# Tuning an antibody against an actinomycete carrier domain

The target is a carrier domain-containing protein from Actinomycetes, possibly just one domain of it. The binding site is mostly helical, mixing hydrophobic side chains with polar and acidic ones.

Target sequence: MDSTAIETTVRSVLADQGKLSEDAQAIAADADLYRAGMTSHASVNVMLGLEDEFDIEFPEERLTKATFTSVRSITEAVEAIQND

Starting antibody Fv: VH: EVQLVESGGGLVQPGGSLRLSCAASGFTISGDIMNWVRQAPGKGLEWVGEIMTKWEEYTTHYAESVKGRFTISRDDSKNSLYLQMNSLKTEDTAVYYCARTGIGGRSGDRQVGSLDPWGQGTTVTVSS VL: DIVMTQTPLSLSVTPGQPASISCKSSQSVVTKNGLRLLNWVLQKPGQSPQRLIYEVSNRASGVPDRFSGSGSGTDFTLKISRVEAEDVGVYYCMQDLDRTTFGQGTKLEIK

Here is the predicted structure of the unmutated complex.
């Protein structure tokens, strides 16, 4: 998948599970999702939703707060896992 | 042989404190969401709280009935979960269980959103 | 907070007969991206709770095939096709979409 298609799906999962105070479709790609209302429980659900949507498993080294801090960091991680 | 074992229960007066422990064997808790669940005599199961994964910096969440009085912690070097209970009330009388939340296949044969395994429970009695 | 409501709260069944337990959630516990966060737990007399059904319909290891789960959205059902004496206990539905909550429990007895 190209980066734009990955980001679109990431934003959809965030809209469904992220518990954001802002519109997941409009939030800036580098905005801090935790400052935007994503709780730690919501971030686990986002991670699981991404695994289901992309048919991937996040490797342990990518399970970090930095990975899940923004739309961009999530998109980059998914892209890297898919190109593995 | 995946197992959780609670300890530290006992009799305590209202206003007192007690610390429960939960020791894990057969799996490493560091990648798991861990829970405390309690059951008052003759009653159903009541979730007490959770401590999140390492990558969520072990943040904690609590049921409203215990918030501000109970603290969940863990020590990964000891593969153990703890519940510090302060300002205990008679309604805190219960059997206390620890349980692991499933988050996919990350810790063996785990399933999303289920509690498995459960410990055997430790009894806390708050009575004058 | 997601409220889980079970019916009935008590069930008395002749051995060999079917049993059915309903669980309703106050909001969907099935996400559009495929997470199915509804589970069933059994607590047999004198024992700690144990996982019975996960992700709505999957039997945990060692659970006999006479147990089945079904449902969607907010409506879920646990069925036992032929109740046996070892099935006595309290059955709880639970969700983990947003902080774990349990139904009130359904006590199954043999008559």
């Amino acid at each position: 998948m190209d980066s734009t298609a990955i980001e679109t799906t990431v934003r959809s999962v965030l809209a469904d599970q992220g518990k954001l105070s802002e519109d997941a479709q409009a939030i800036a790609a580098d905005a801090d999702l935790y400052r935007a209302g994503m709780t730690s429980h919501a971030s686990v659900n986002v991670m699981l939703g991404l695994e289901d949507e992309f048919d991937i498993e996040f490797p342990e080294e990518r399970l970090t707060k930095a990975t899940f801090t923004s739309v961009r960091s999530i998109t980059e991680a998914v892209e890297a896992i898919q190109n593995d | 042989e995946v197992q959780l074992v609670e300890s530290g229960g006992g009799l305590v007066q209202p206003g007192g404190s007690l610390r429960l422990s939960c020791a894990a064997s057969g799996f490493t808790i560091s990648g798991d969401i861990m829970n405390w669940v309690r059951q008052a005599p003759g009653k159903g199961l009541e979730w007490v709280g959770e401590i999140m994964t390492k990558w969520e910096e072990y943040t904690t969440h609590y049921a409203e009935s215990v918030k501000g009085r109970f603290t969940i912690s863990r020590d990964d070097s000891k593969n153990s979960l703890y519940l510090q209970m302060n300002s205990l009330k008679t309604e805190d009388t219960a059997v206390y269980y620890c349980a692991r939340t499933g988050i996919g296949g990350r810790s063996g044969d785990r399933q999303v959103g289920s509690l498995d395994p459960w410990g055997q429970g430790t009894t806390v009695t708050v009575s004058s | 907070d997601i409220v889980m409501t079970q019916t009935p709260l008590s069930l008395s069944v002749t051995p060999g007969q079917p049993a059915s337990i309903s669980c309703k959630s106050s909001q969907s516990v099935v996400t559009k991206n495929g997470l199915r966060l509804l589970n069933w737990v059994l607590q047999k007399p004198g024992q700690s709770p144990q996982r019975l059904i996960y992700e709505v319909s999957n039997r945990a290891s060692g659970v006999p095939d006479r147990f089945s789960g079904s449902g969607s959205g907010t409506d879920f059902t646990l069925k036992i096709s032929r109740v046996e004496a070892e099935d006595v206990g309290v059955y709880y539905c639970m969700q983990d979409l947003d902080r774990t909550t349990f139904g009130q429990g359904t006590k199954l007895e043999i008559k």

All structures and binding outcomes here are computed, not measured. Numbering runs sequentially along each chain. Antibody residues are labelled VH or VL, and unlabelled residues belong to the target. Each design is built on, and compared with, the best so far: the working design.

## VH W55T and VH E56H

Together, VH W55T and VH E56H are predicted to be strongly damaging. In CDR-H2, the tryptophan rests against S43, V44, M47, L63, T64 and F68, while the glutamate hydrogen-bonds to S43. The mutant cannot be placed reliably. Threonine may be too small for this largely hydrophobic patch, though either mutation could be responsible.

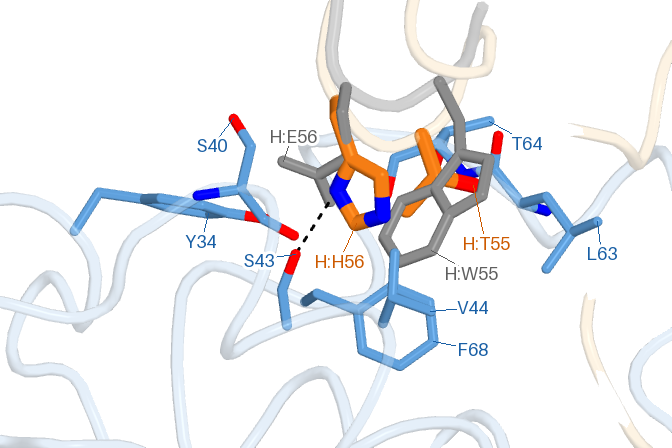
VH W55T and VH E56H, with old side chains gray, new ones orange and target residues, including S43, L63 and F68, blue. These views use one predicted model apiece and draw its polar contacts as dashes; a bond that most other predictions lack is treated as absent in the text.

## VH T59N and VL L97N

VH T59N with VL L97N is predicted to be tolerated, leaving the working design unchanged. VH N59 preserves the hydrogen bond to S40. VL position 97 bonds to N45 through its backbone, which asparagine also supplies.

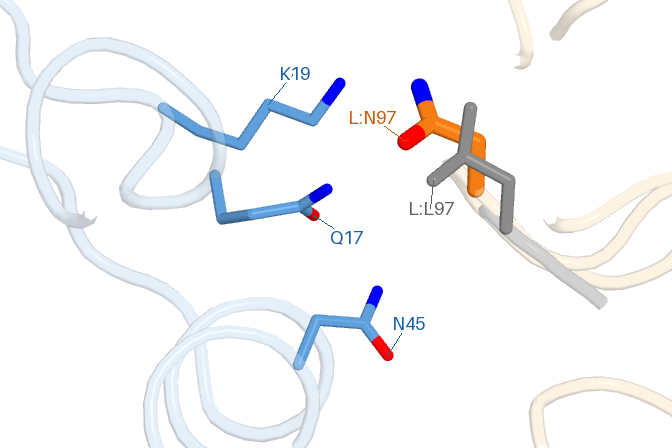
VL L97N beside target Q17, K19 and N45.

## VH R106N and VL T31Y

Combining VH R106N and VL T31Y is predicted to be neutral, and neither is kept. Asparagine gives up the arginine's salt bridges to target E51 and E57, but VH R110 takes them over, possibly compensating. The tyrosine retains contact with Q17 and adds D16.

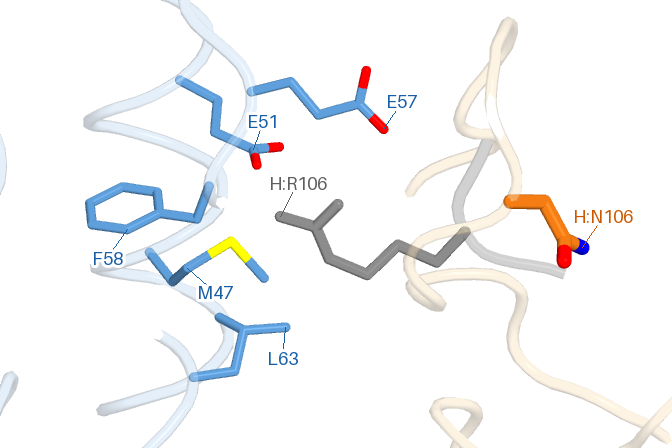
VH R106N near target E51, E57 and F58.

## VH W55Q

On its own, VH W55Q is predicted to be damaging. Glutamine still touches L63 and F68 and hydrogen-bonds to S43, but loses V44, M47 and T64. New polar bonding apparently cannot replace the broad aromatic surface.

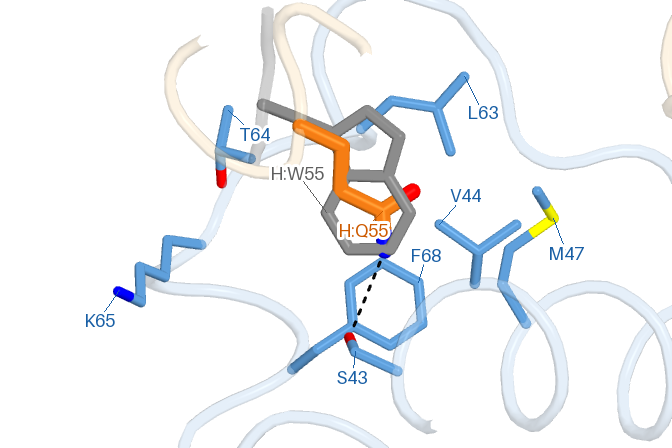
VH W55Q among target V44, M47, L63 and F68.

## VL T31N, VL D96S and VL L97Q

The trio VL T31N, VL D96S and VL L97Q is predicted to be tolerated, but is not carried forward. VL position 31 shifts from Q17 to D16. Both CDR-L3 positions keep their backbone bonds, to H41 and N45 respectively, which probably explains their freedom to vary.

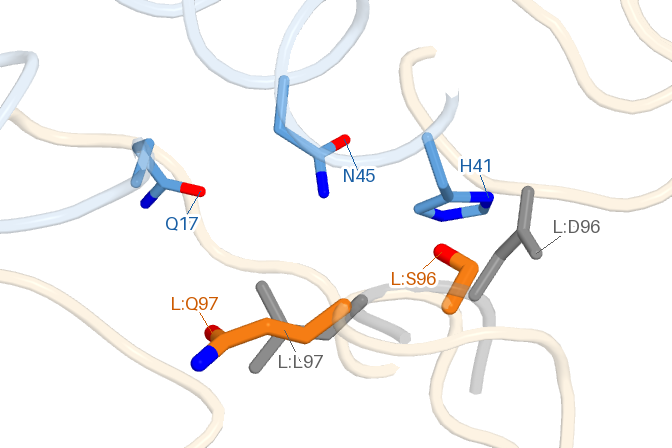
VL L97Q and VL D96S with target Q17, H41 and N45.

## VH R106I

VH R106I is predicted to make little difference, so arginine stays. Isoleucine has no lasting target contact, forfeiting the salt bridges, a bond to the F58 backbone and packing against L63. Exposed salt bridges often contribute little because water competes for the charges, which may apply here.

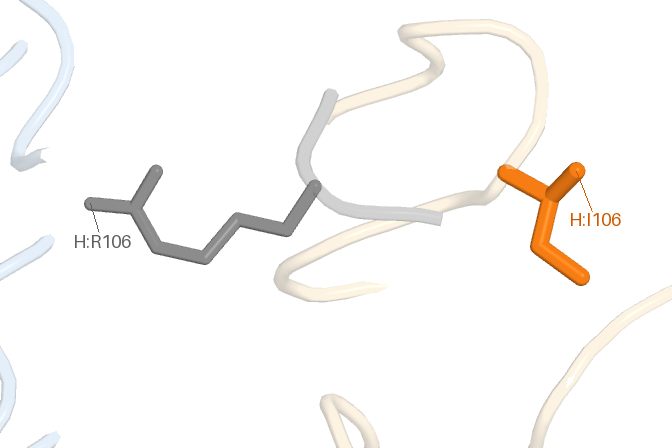
VH R106I, with the old antibody overlaid on the new pose.

## VL D96H

The prediction for VL D96H is that it is tolerated, without displacing the working design. Histidine keeps the backbone bond to H41 and adds packing there, while VH T59 loses its bond to S40.

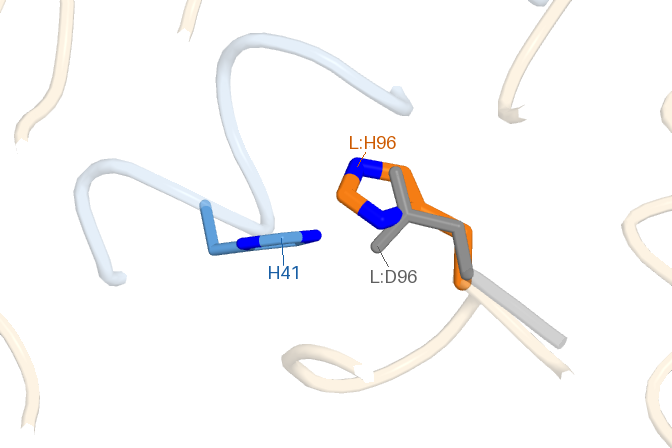
VL D96H next to target H41.

## VH E50S

Shortening a side chain with VH E50S is predicted to be neutral, and glutamate remains. Serine loses the hydrogen bond to H41, suggesting that this bond is dispensable.

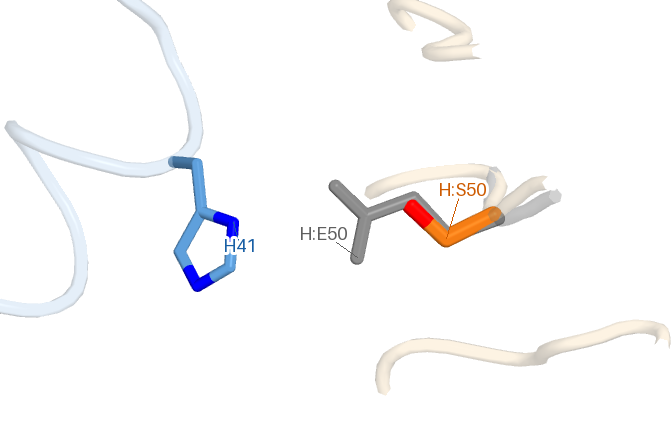
VH E50S with target H41.

## VH E56K, VH E57R and VL L97I

The design carrying VH E56K, VH E57R and VL L97I is predicted to suffer severe damage. Beforehand, VH E56 bonds to S43 and VH E57 forms a salt bridge with K65; afterwards, no dependable pose emerges. Repulsion from K65 is a plausible cause, especially as VL position 97 accepts other substitutions.

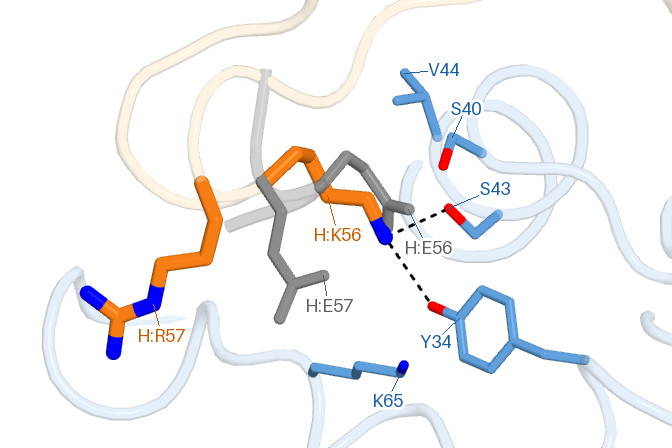
VH E56K and VH E57R near target S40, S43 and K65.

## VH M52L and VH I103L

Pairing VH M52L with VH I103L is predicted to be damaging. The methionine lies against S40 and H41, while the isoleucine only grazes V44 and L48. The mutant's placement is uncertain, so contacts cannot explain the cost of these conservative swaps.

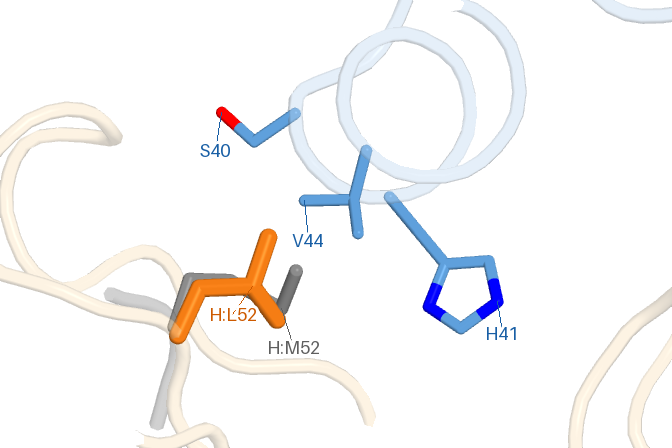
VH M52L beside target S40, H41 and V44.

## VL N33H

VL N33H is predicted to be strongly advantageous and enters the working design. Where asparagine touches only E53, this CDR-L1 histidine hydrogen-bonds to E53 and S12, including the serine's backbone, and nestles against V13 and D16. Its ring can both donate and accept hydrogen bonds, and seems well sized to bridge these two helices.

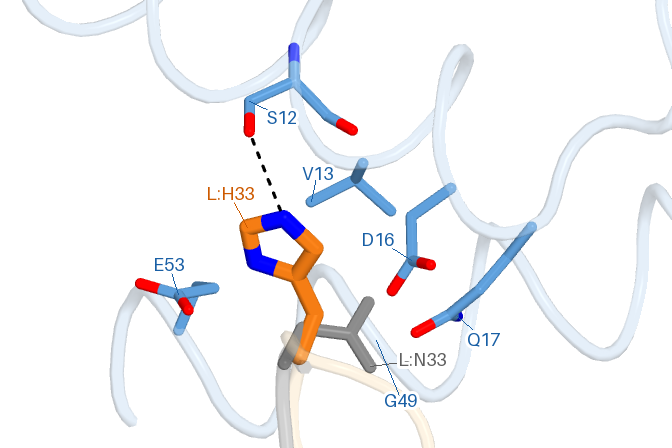
VL N33H among target S12, V13, D16 and E53.

## VH E56L and VL D96T

Adding VH E56L and VL D96T is predicted to be advantageous, and both are kept. Leucine stays against S40 but loses V44 and the bond to S43, while threonine maintains the backbone bond to H41. VH W55 also loses touch with V44 and M47. The contacts do not explain the gain, though removing charges may make this surface easier to bury.

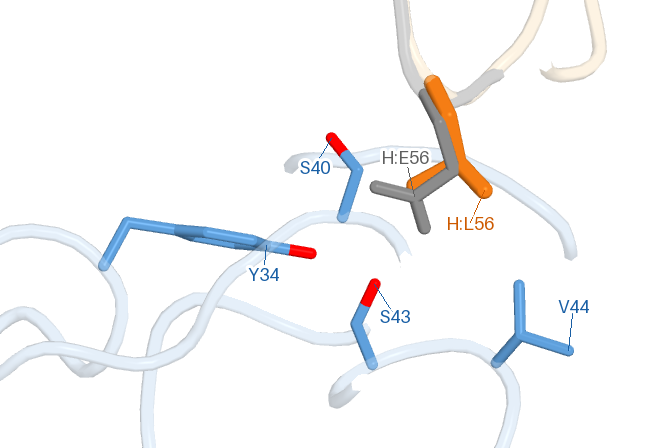
VH E56L near target S40, S43 and V44.

## VH M52F, VH R106P and VL T100L

As a group, VH M52F, VH R106P and VL T100L are predicted to be advantageous, and all join the working design. Phenylalanine extends methionine's packing on S40 and H41 to V44. Proline rests on E60 and L63, replacing an arginine that by now touches E51 and pairs with D55. VL position 100 makes no stable target contact either way. Better packing may be the reason, but no single mutation can take the credit.

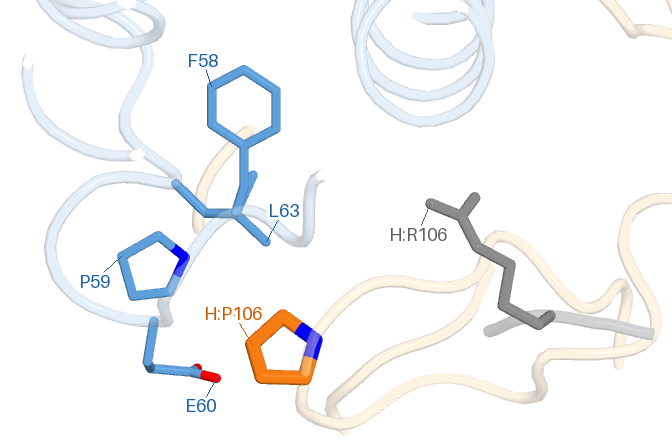
VH R106P near target P59, E60 and L63, with the old antibody overlaid on the new pose.

## VH F52S and VL G34L

VH F52S plus VL G34L is predicted to be highly damaging. Serine merely brushes S40, abandoning H41 and V44, and the nearby links from VH E57 to K65 and VH T59 to S40 disappear. VL position 34 loses only glancing contacts with Q17 and D52, so the missing ring is the likelier cause.

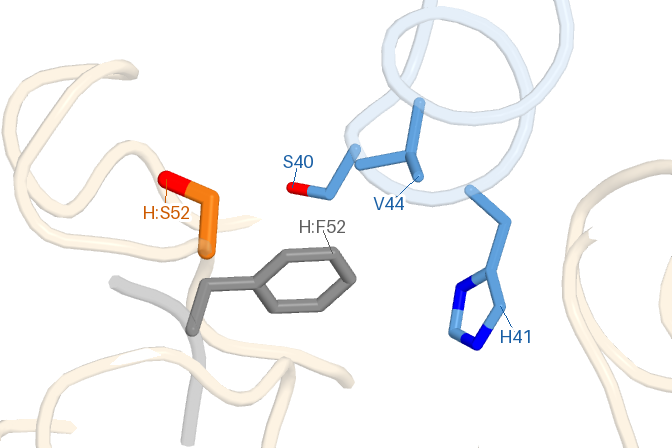
VH F52S with target S40, H41 and V44.

## VH F52M and VL T31H

Introducing VH F52M alongside VL T31H is predicted to be damaging. Methionine loses V44, while histidine adds contact with D16 but drops threonine's hydrogen bond to Q17. VL H33 also loses its bond to the S12 backbone. Either mutation could contribute.

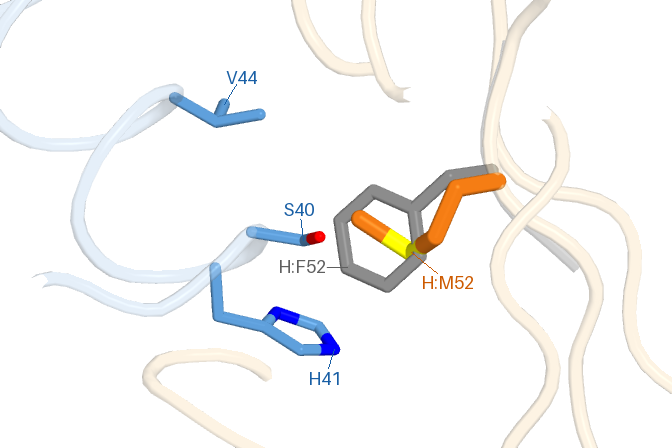
VH F52M against target S40, H41 and V44.

## The final design

The best design carries VH M52F, VH E56L, VH R106P, VL N33H, VL D96T and VL T100L. It is predicted to be far better than the start, with a confidently modelled interface.

Final sequence: VH: EVQLVESGGGLVQPGGSLRLSCAASGFTISGDIMNWVRQAPGKGLEWVGEIFTKWLEYTTHYAESVKGRFTISRDDSKNSLYLQMNSLKTEDTAVYYCARTGIGGPSGDRQVGSLDPWGQGTTVTVSS VL: DIVMTQTPLSLSVTPGQPASISCKSSQSVVTKHGLRLLNWVLQKPGQSPQRLIYEVSNRASGVPDRFSGSGSGTDFTLKISRVEAEDVGVYYCMQTLDRLTFGQGTKLEIK

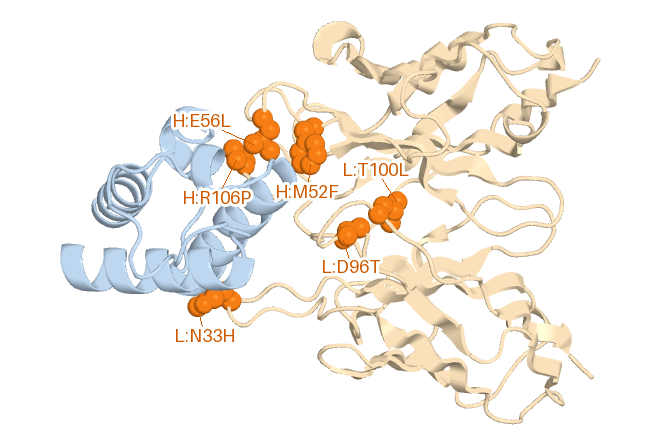
The final complex, with the target pale blue, the antibody pale orange and mutated side chains as orange spheres.

## What this target wants

The predictions favor histidine at VL 33, bridging S12 and E53, and tryptophan at VH 55, covering the patch around L63 and F68. Single mutations support both. They also lean toward phenylalanine at VH 52, over S40, H41 and V44, and leucine at VH 56, although that evidence comes from combined mutations.

There is more freedom at VL 96 and VL 97, which make contact mainly through their backbones, and neither VH 50 nor VH 106 appears to need its charge. The predictions argue against smaller polar side chains at VH 52 and VH 55, and against making VH 56 and VH 57 both positive near the target's K65.